# Editing a nanobody against a Roadblock/LAMTOR2 domain protein

The target is a Roadblock/LAMTOR2 domain-containing protein from Oceanospirillaceae, possibly a single domain of it: MSDLLGSVDKEGLVLCSCVLKGKQVVTSSFGKKVRNHETIAKQTFSYIFLNVSKHKSKHNEAHLEIGDKRLSGFLLKADTVLVCLSDKETSVTQVRAHIKQIQSKVLQAEVERMLA

The starting nanobody, numbered sequentially along its chain: QVQLVETGGGLVQAGGSLRLSCAASGRTDSIVLMAWFRQAPGTEREFVALIFDNGTAAYADSVKGRFVISRDNDKNMAYLQMNSLKSEDTAIYYCGAPNEFGEEITIRLEKLDYWGQGTQVTVSS

The predicted pose of the binder on its target:
């Protein structure tokens, strides 16, 4: 379970990550120096993904570029969002590919957490 | 359509304070995000601060602790309280906001959908 974010975090691609379930951060590798980015991600992606009736859209991915950083949200299932922090110049396509490869592992870890 | 108008710029001495306002009009029931940027001559537009409709804010490191962003959702106003001003704060300050979210959601703060005309802030030493 604690290894989930270790698989998501990848030097040169994903600096840190967190999982939103509902409107709560349920696991996070965001440190003190990037806590502000975590807060922004929680509010932004909760609004975008977990308040769907307001937008009438089929969003499964969203990005917020701020300063030299990018926050990327990936909807894993109806109430669960994986958030990644990357440098702005890092390829969105490479981050997306990385997340797609581990997406089933992230979902399986969440299912196991619920059953435990 | 959203129209943004900045006010409150002017000349102020170093160490002084100034409060900028951004008024939004048009179809603006709840602007999810309002942001301030600045641009000095010969430079690119630089992020200063942003605020979401729930009051969550973020700041550029260069202004953290000196500037405070706030908003009044009922009036569709955003404010930037600038304290302990320095000569390097001299710039045209712009208010920006994104469109409503469409099919693709990428918010590039340096390329927001709506911008005001800007208001000049000049800090003299």
């Amino acid at each position: 379970m604690s290894d989930l974010l270790g698989s998501v975090d990848k030097e040169g691609l994903v600096l840190c990550s967190c999982v939103l379930k509902g409107k709560q951060v349920v696991t996070s590798s965001f440190g003190k120096k990037v806590r502000n980015h975590e807060t922004i991600a929680k509010q932004t992606f909760s609004y975008i993904f977990l308040n769907v009736s307001k937008h009438k859209s089929k969003h499964n991915e969203a990005h917020l570029e701020i300063g030299d950083k990018r926050l990327s949200g990936f909807l894993l299932k109806a109430d669960t969002v994986l958030v990644c922090l990357s440098d702005k110049e890092t390829s969105v396509t490479q981050v997306r590919a990385h997340i797609k490869q581990i997406q089933s592992k992230v979902l399986q870890a969440e299912v196991e957490r619920m059953l435990a | 359509q959203v129209q943004l108008v900045e006010t409150g710029g002017g000349l102020v001495q170093a160490g002084g304070s100034l409060r900028l306002s951004c008024a939004a009009s048009g179809r603006t029931d709840s602007i999810v995000l309002m942001a301030w940027f600045r641009q000095a001559p010969g430079t690119e537009r630089e992020f200063v601060a942003l605020i979401f409709d729930n009051g969550t804010a973020a700041y550029a490191d260069s202004v953290k602790g000196r500037f405070v962003i706030s908003r009044d959702n009922d009036k569709n106003m955003a404010y930037l309280q600038m304290n302990s001003l320095k000569s390097e704060d001299t710039a045209i300050y712009y208010c920006g906001a994104p469109n409503e979210f469409g099919e693709e959601i990428t918010i590039r703060l340096e390329k927001l959908d709506y911008w005001g005309q800007g208001t000049q802030v000049t800090v003299s030493s």

All structures and changes in binding described here are computed predictions, and none has been checked by measurement.

## 1. T56H + A58L

In the binder's CDR2, T56 rests against target Q43 and A58 against target I40. What happens when both grow?

The mutant ranks far worse than its parent, the starting design, and has no reliable pose. There may be little room beside this target helix, though either edit could be responsible.

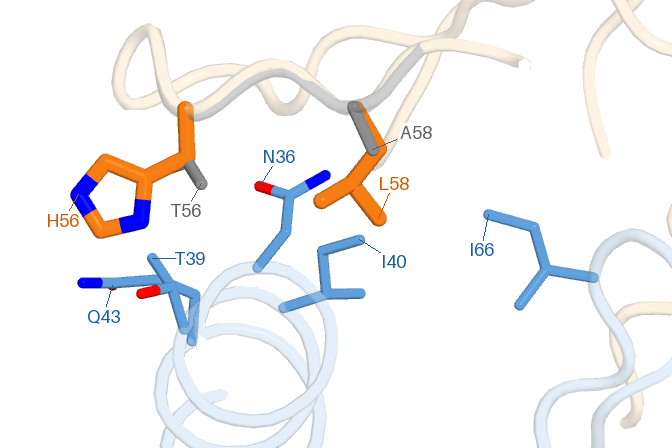
T56H + A58L laid onto the parent's pose near target I40 and Q43, with old side chains gray, new ones orange and target residues blue. Dashes in these pictures mark polar contacts in a single prediction; the text follows the consensus of the predictions, so the two can differ.

## 2. N54Y + T56K

Binder N54 hydrogen-bonds to target Q43, which T56 also touches. How do a ring and a long, charged side chain fare here?

The modelled interaction gets much weaker, and its geometry becomes uncertain. Both mutants that enlarge position 56 rank poorly, hinting at crowding.

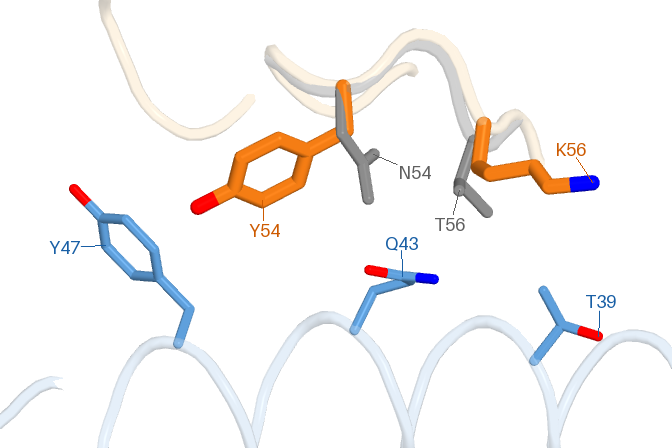
N54Y + T56K laid onto the parent's pose beside target T39, Q43 and Y47.

## 3. L50Y + F52L + N54F + L109I

In CDR2, L50 grazes target I66, F52 covers target I40 and T44, and N54 bonds to target Q43. CDR3's L109 lies against target L64 and I66 and pairs backbones with E65. What does this reshuffle do?

It ranks about the same, so the parent stays. Binder L52 and I109 make only faint contact, Y50 still grazes I66, and F54 touches Q43 without the hydrogen bond. The pose shifts, and new backbone bonds from CDR3 to target H59 and N60 may offset the losses.

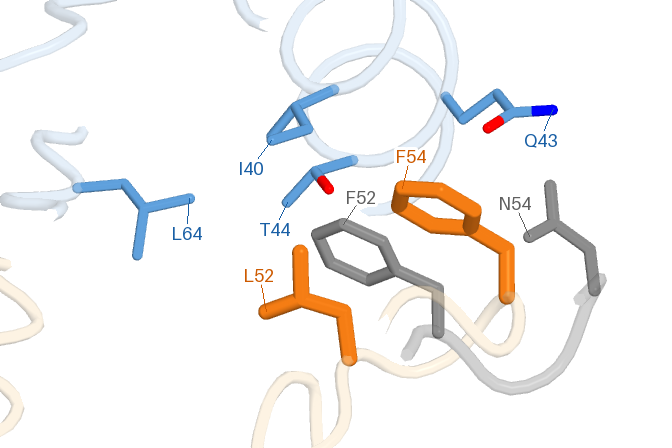
F52L + N54F near target I40, Q43, T44 and L64.

## 4. F101L + E103D

In CDR3, F101 leans on target I48, and E103 makes a backbone hydrogen bond to target H59. What comes of trimming both?

This mutant ranks far higher and becomes the parent. L101 has no lasting target contact, while D103 keeps the H59 bond. The nanobody repositions: its F52 and N54 meet target Y47 and its Y59 backbone bonds to target N36, while its V32–Y47 and F52–I40 contacts and N54–Q43 bond go. Smaller side chains may allow a better overall fit.

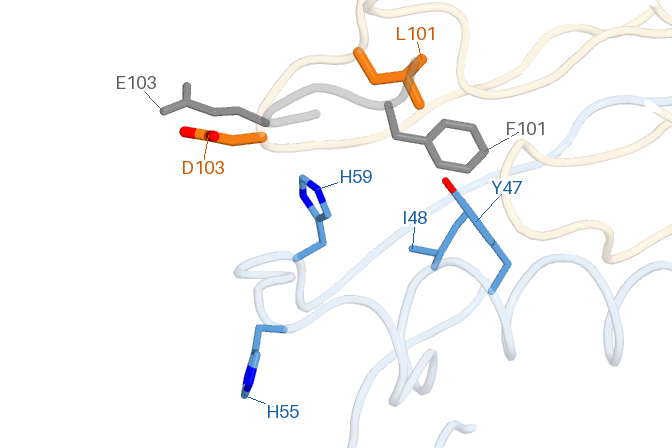
F101L + E103D with target Y47, I48, H55 and H59.

## 5. D103E + E110R

Binder D103 bonds to target H59. Further along CDR3, E110 touches target I66 and hydrogen-bonds to the G67 backbone. Does lengthening one acid and reversing the other's charge help?

No, the mutant ranks much lower, without a dependable pose. Glutamate at 103 is compatible with the starting complex, so suspicion falls more on arginine, which cannot accept a hydrogen bond as E110 can.

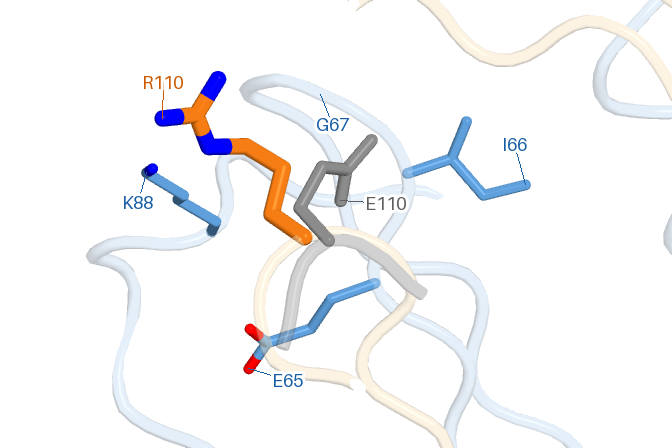
E110R near target E65, I66, G67 and K88.

## 6. D103S + I107H

Besides binder D103 at target H59, these edits reach CDR3's I107, which touches target L64 and pairs backbones with H63 and E65. How do serine and histidine compare?

The modelled interaction is far weaker, and no convincing complex forms. A polar ring may suit the greasy L64 surface poorly, though losing the aspartate could also matter.

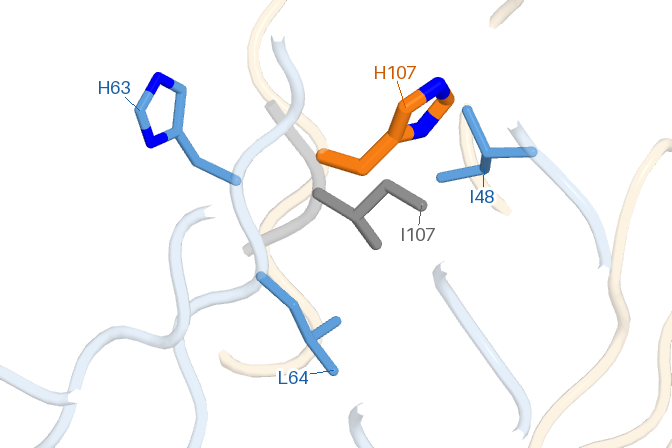
I107H laid onto the parent's pose by target I48, H63 and L64.

## 7. T106S + E110D

CDR3's T106 sits against target H63, and E110 reaches target I66 and G67. Does removing one carbon from each matter?

It does: the mutant ranks far worse and cannot be placed reliably. Aspartate may fall short of G67, and serine lacks the branching that favors an extended strand.

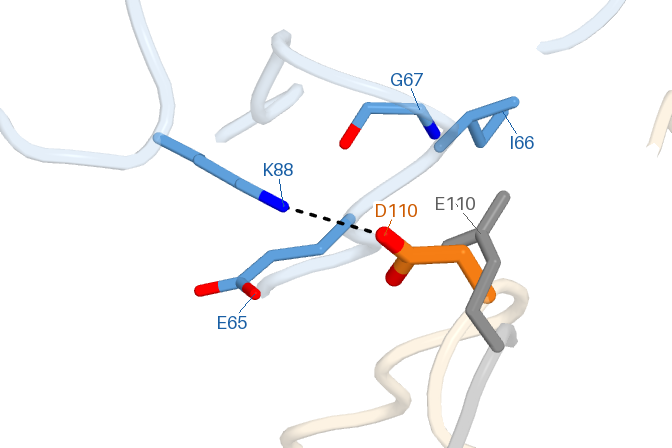
E110D beside target E65, I66, G67 and K88.

## 8. F52K + D53N

Binder F52 now lies on target T44 and Y47, while D53 touches and hydrogen-bonds to Y47. What if CDR2 trades the ring for lysine and the acid for an amide?

The ranking falls sharply, with no trustworthy pose. Burying a charge at 52 is a plausible cause, since a mutant with nonpolar leucine there holds its rank.

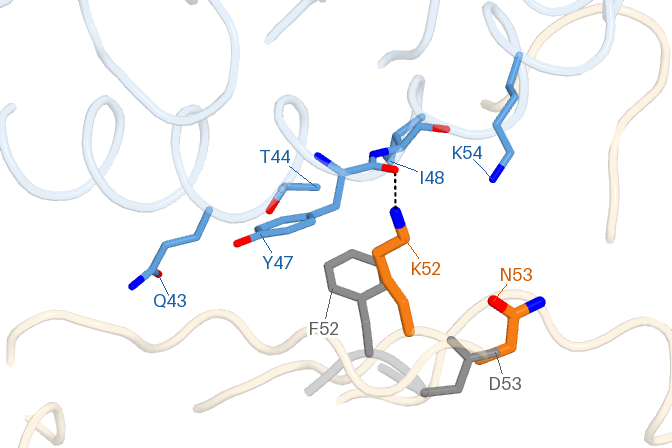
F52K + D53N near target Q43, T44, Y47 and I48.

## 9. D53S + T56S + A57H + K111R

In CDR2, D53 bonds to target Y47, T56 touches target Q43 and A57 brushes it. CDR3's K111 has no regular target partner. Where do these edits lead?

The modelled interaction gets stronger, and all four carry forward. S53 keeps the Y47 bond, so that bond needs no charge, and the other edited positions keep their contacts or lack of them. Binder V32 regains target Y47 while I107 loses target L64. These small changes do not clearly explain the gain.

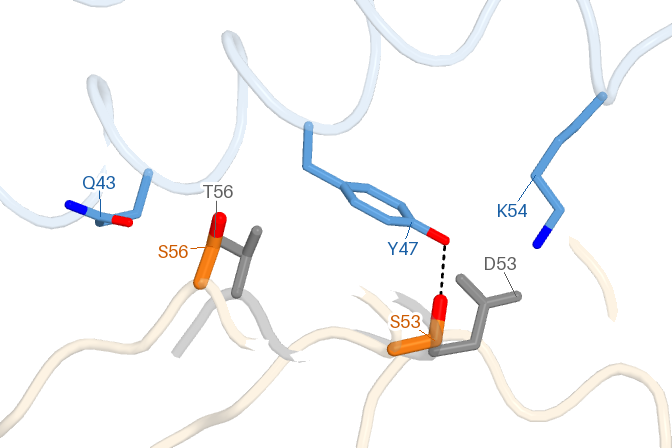
D53S + T56S with target Q43, Y47 and K54.

## 10. A58P + Y59D + L101D + I105W

In CDR2, A58 touches target I40 and the Y59 backbone bonds to target N36. In CDR3, L101 now meets target H55, while I105 nestles among target I48, H59 and A62 and pairs backbones with H63. How does a proline, two acids and a tryptophan sound?

The mutant ranks much worse, and its pose is unresolved. Tryptophan may overfill the I105 site, but no edit can be singled out.

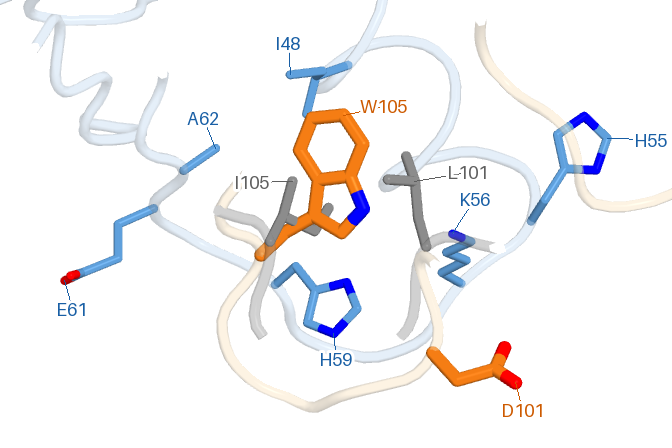
L101D + I105W near target I48, H55, H59 and A62.

## 11. Y59P + D103I + I105P + L109F

Binder Y59, I105 and L109 make backbone bonds to target N36, H63 and E65 respectively, and D103 bonds to target S57 and H59. What follows from making all four nonpolar in new ways?

The modelled interaction weakens greatly, leaving no credible pose. Proline lacks a backbone NH and restricts the chain, so it probably disrupts the strand pairing at 105, although the other edits may contribute.

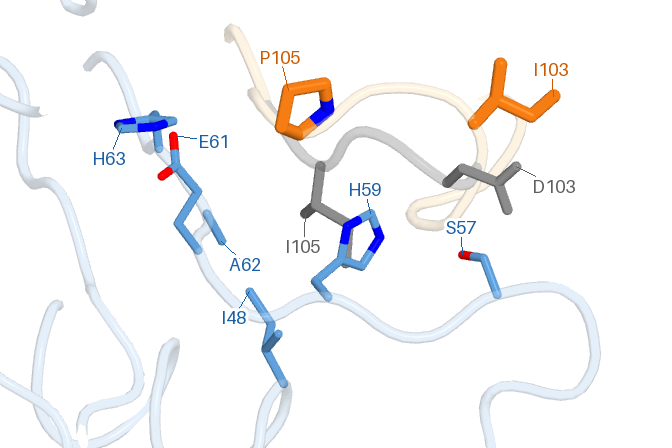
D103I + I105P by target S57, H59, A62 and H63.

## 12. V32W + P98Q

CDR1's V32 touches target Y47, while CDR3's P98 makes no consistent target contact. What do tryptophan and glutamine bring?

The mutant ranks better and takes over as parent. W32 spreads across target Y47, I48 and N51, while Q98 stays clear. Binder F52 gains target I48 and D103 bonds to target H55, though S56 leaves Q43 and I105 trades I48 and A62 for E61. Broader coverage of the helix is the likely benefit, but Q98 could also reshape the loop.

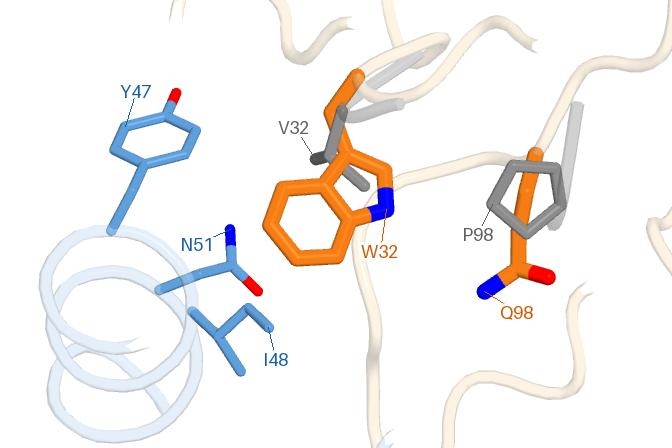
V32W + P98Q with target Y47, I48 and N51.

## 13. S53P + D103F

Binder S53 hydrogen-bonds to target Y47, and D103 to target H55. Can nonpolar contact stand in for those bonds?

Here it ranks far lower. P53 still touches Y47 and F103 skims target H59, but both bonds are gone. Binder F52 and I107 also lose target I48, suggesting a looser fit.

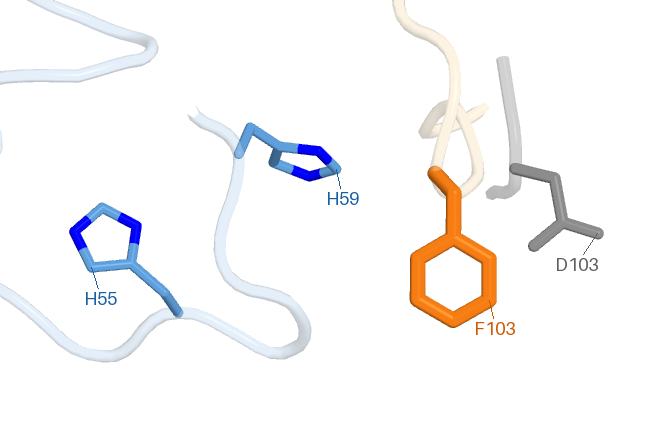
D103F beside target H55 and H59.

## 14. A58P + R108W

Binder A58 rests on target I40, and CDR3's R108 forms a salt bridge with target E65. What is the effect of proline and tryptophan?

The modelled interaction gets weaker. The pose shifts, taking P58 to target Q43 and T44 and W108 to target H63 and V92. Binder W32 and S53 lose target Y47, and framework E44 gains a salt bridge to target K88 but nears the like-charged E65. The new packing apparently cannot repay the losses.

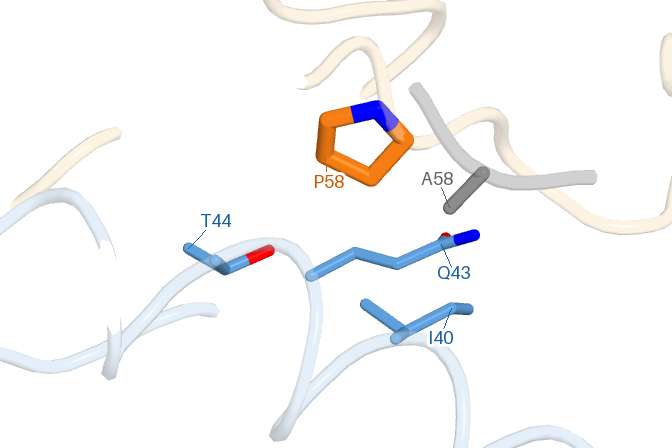
A58P near target I40, Q43 and T44.

## 15. D103N + I107Y

Binder D103 bonds to target H55, while I107 touches target I48 and L64. How do an amide and an aromatic ring fit?

The mutant ranks far worse. N103 makes a backbone bond to target H59 instead, and Y107 keeps its strand pairing and I48 but loses L64. In the shifted pose, binder W32 and F52 lose I48, perhaps displaced by the bulkier ring.

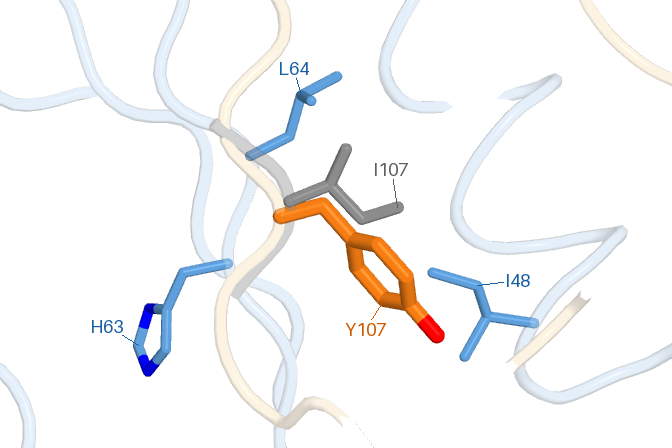
I107Y with target I48, H63 and L64.

## What this target wants

The best design is mutant 12, which carries V32W + D53S + T56S + A57H + P98Q + F101L + E103D + K111R. It ranks far better than the start, with a confidently predicted interface.

Its sequence: QVQLVETGGGLVQAGGSLRLSCAASGRTDSIWLMAWFRQAPGTEREFVALIFSNGSHAYADSVKGRFVISRDNDKNMAYLQMNSLKSEDTAIYYCGAQNELGDEITIRLERLDYWGQGTQVTVSS

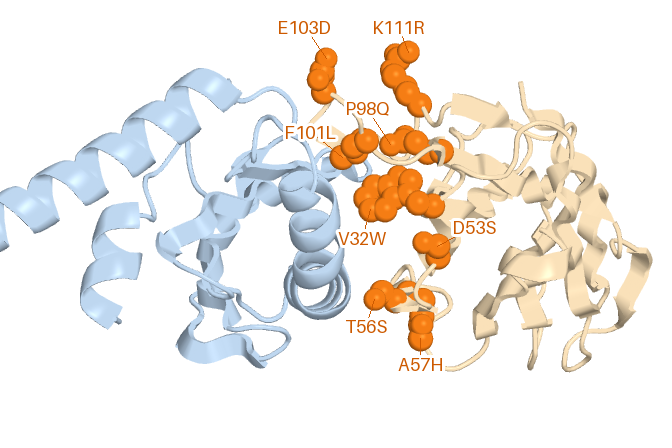
The whole final complex, target pale blue and binder pale orange, with side chains that differ from the start as orange spheres.

The predictions favor a CDR3 that pairs with the target's H63–E65 strand through binder I105, I107 and L109, with aliphatic side chains at those positions. Around them, they favor T106 against target H63, R108 for target E65, E110 reaching target G67, and aspartate at 103 near target H55.

On the target's helices, they favor aromatics at binder 32 and 52 covering Y47 and I48, a small hydrogen-bonding residue at 53, and small side chains at 56 and 58. Framework F47 adds contact with target I66, and binder Y59, D61 and K64 meet target N36.

They disfavor mutants with proline at these contacts, rings at 105 or 107, a charge at 52, bulk at 56 or 58, or a replacement for E110. Because every mutant combines edits, each single-position preference remains an inference.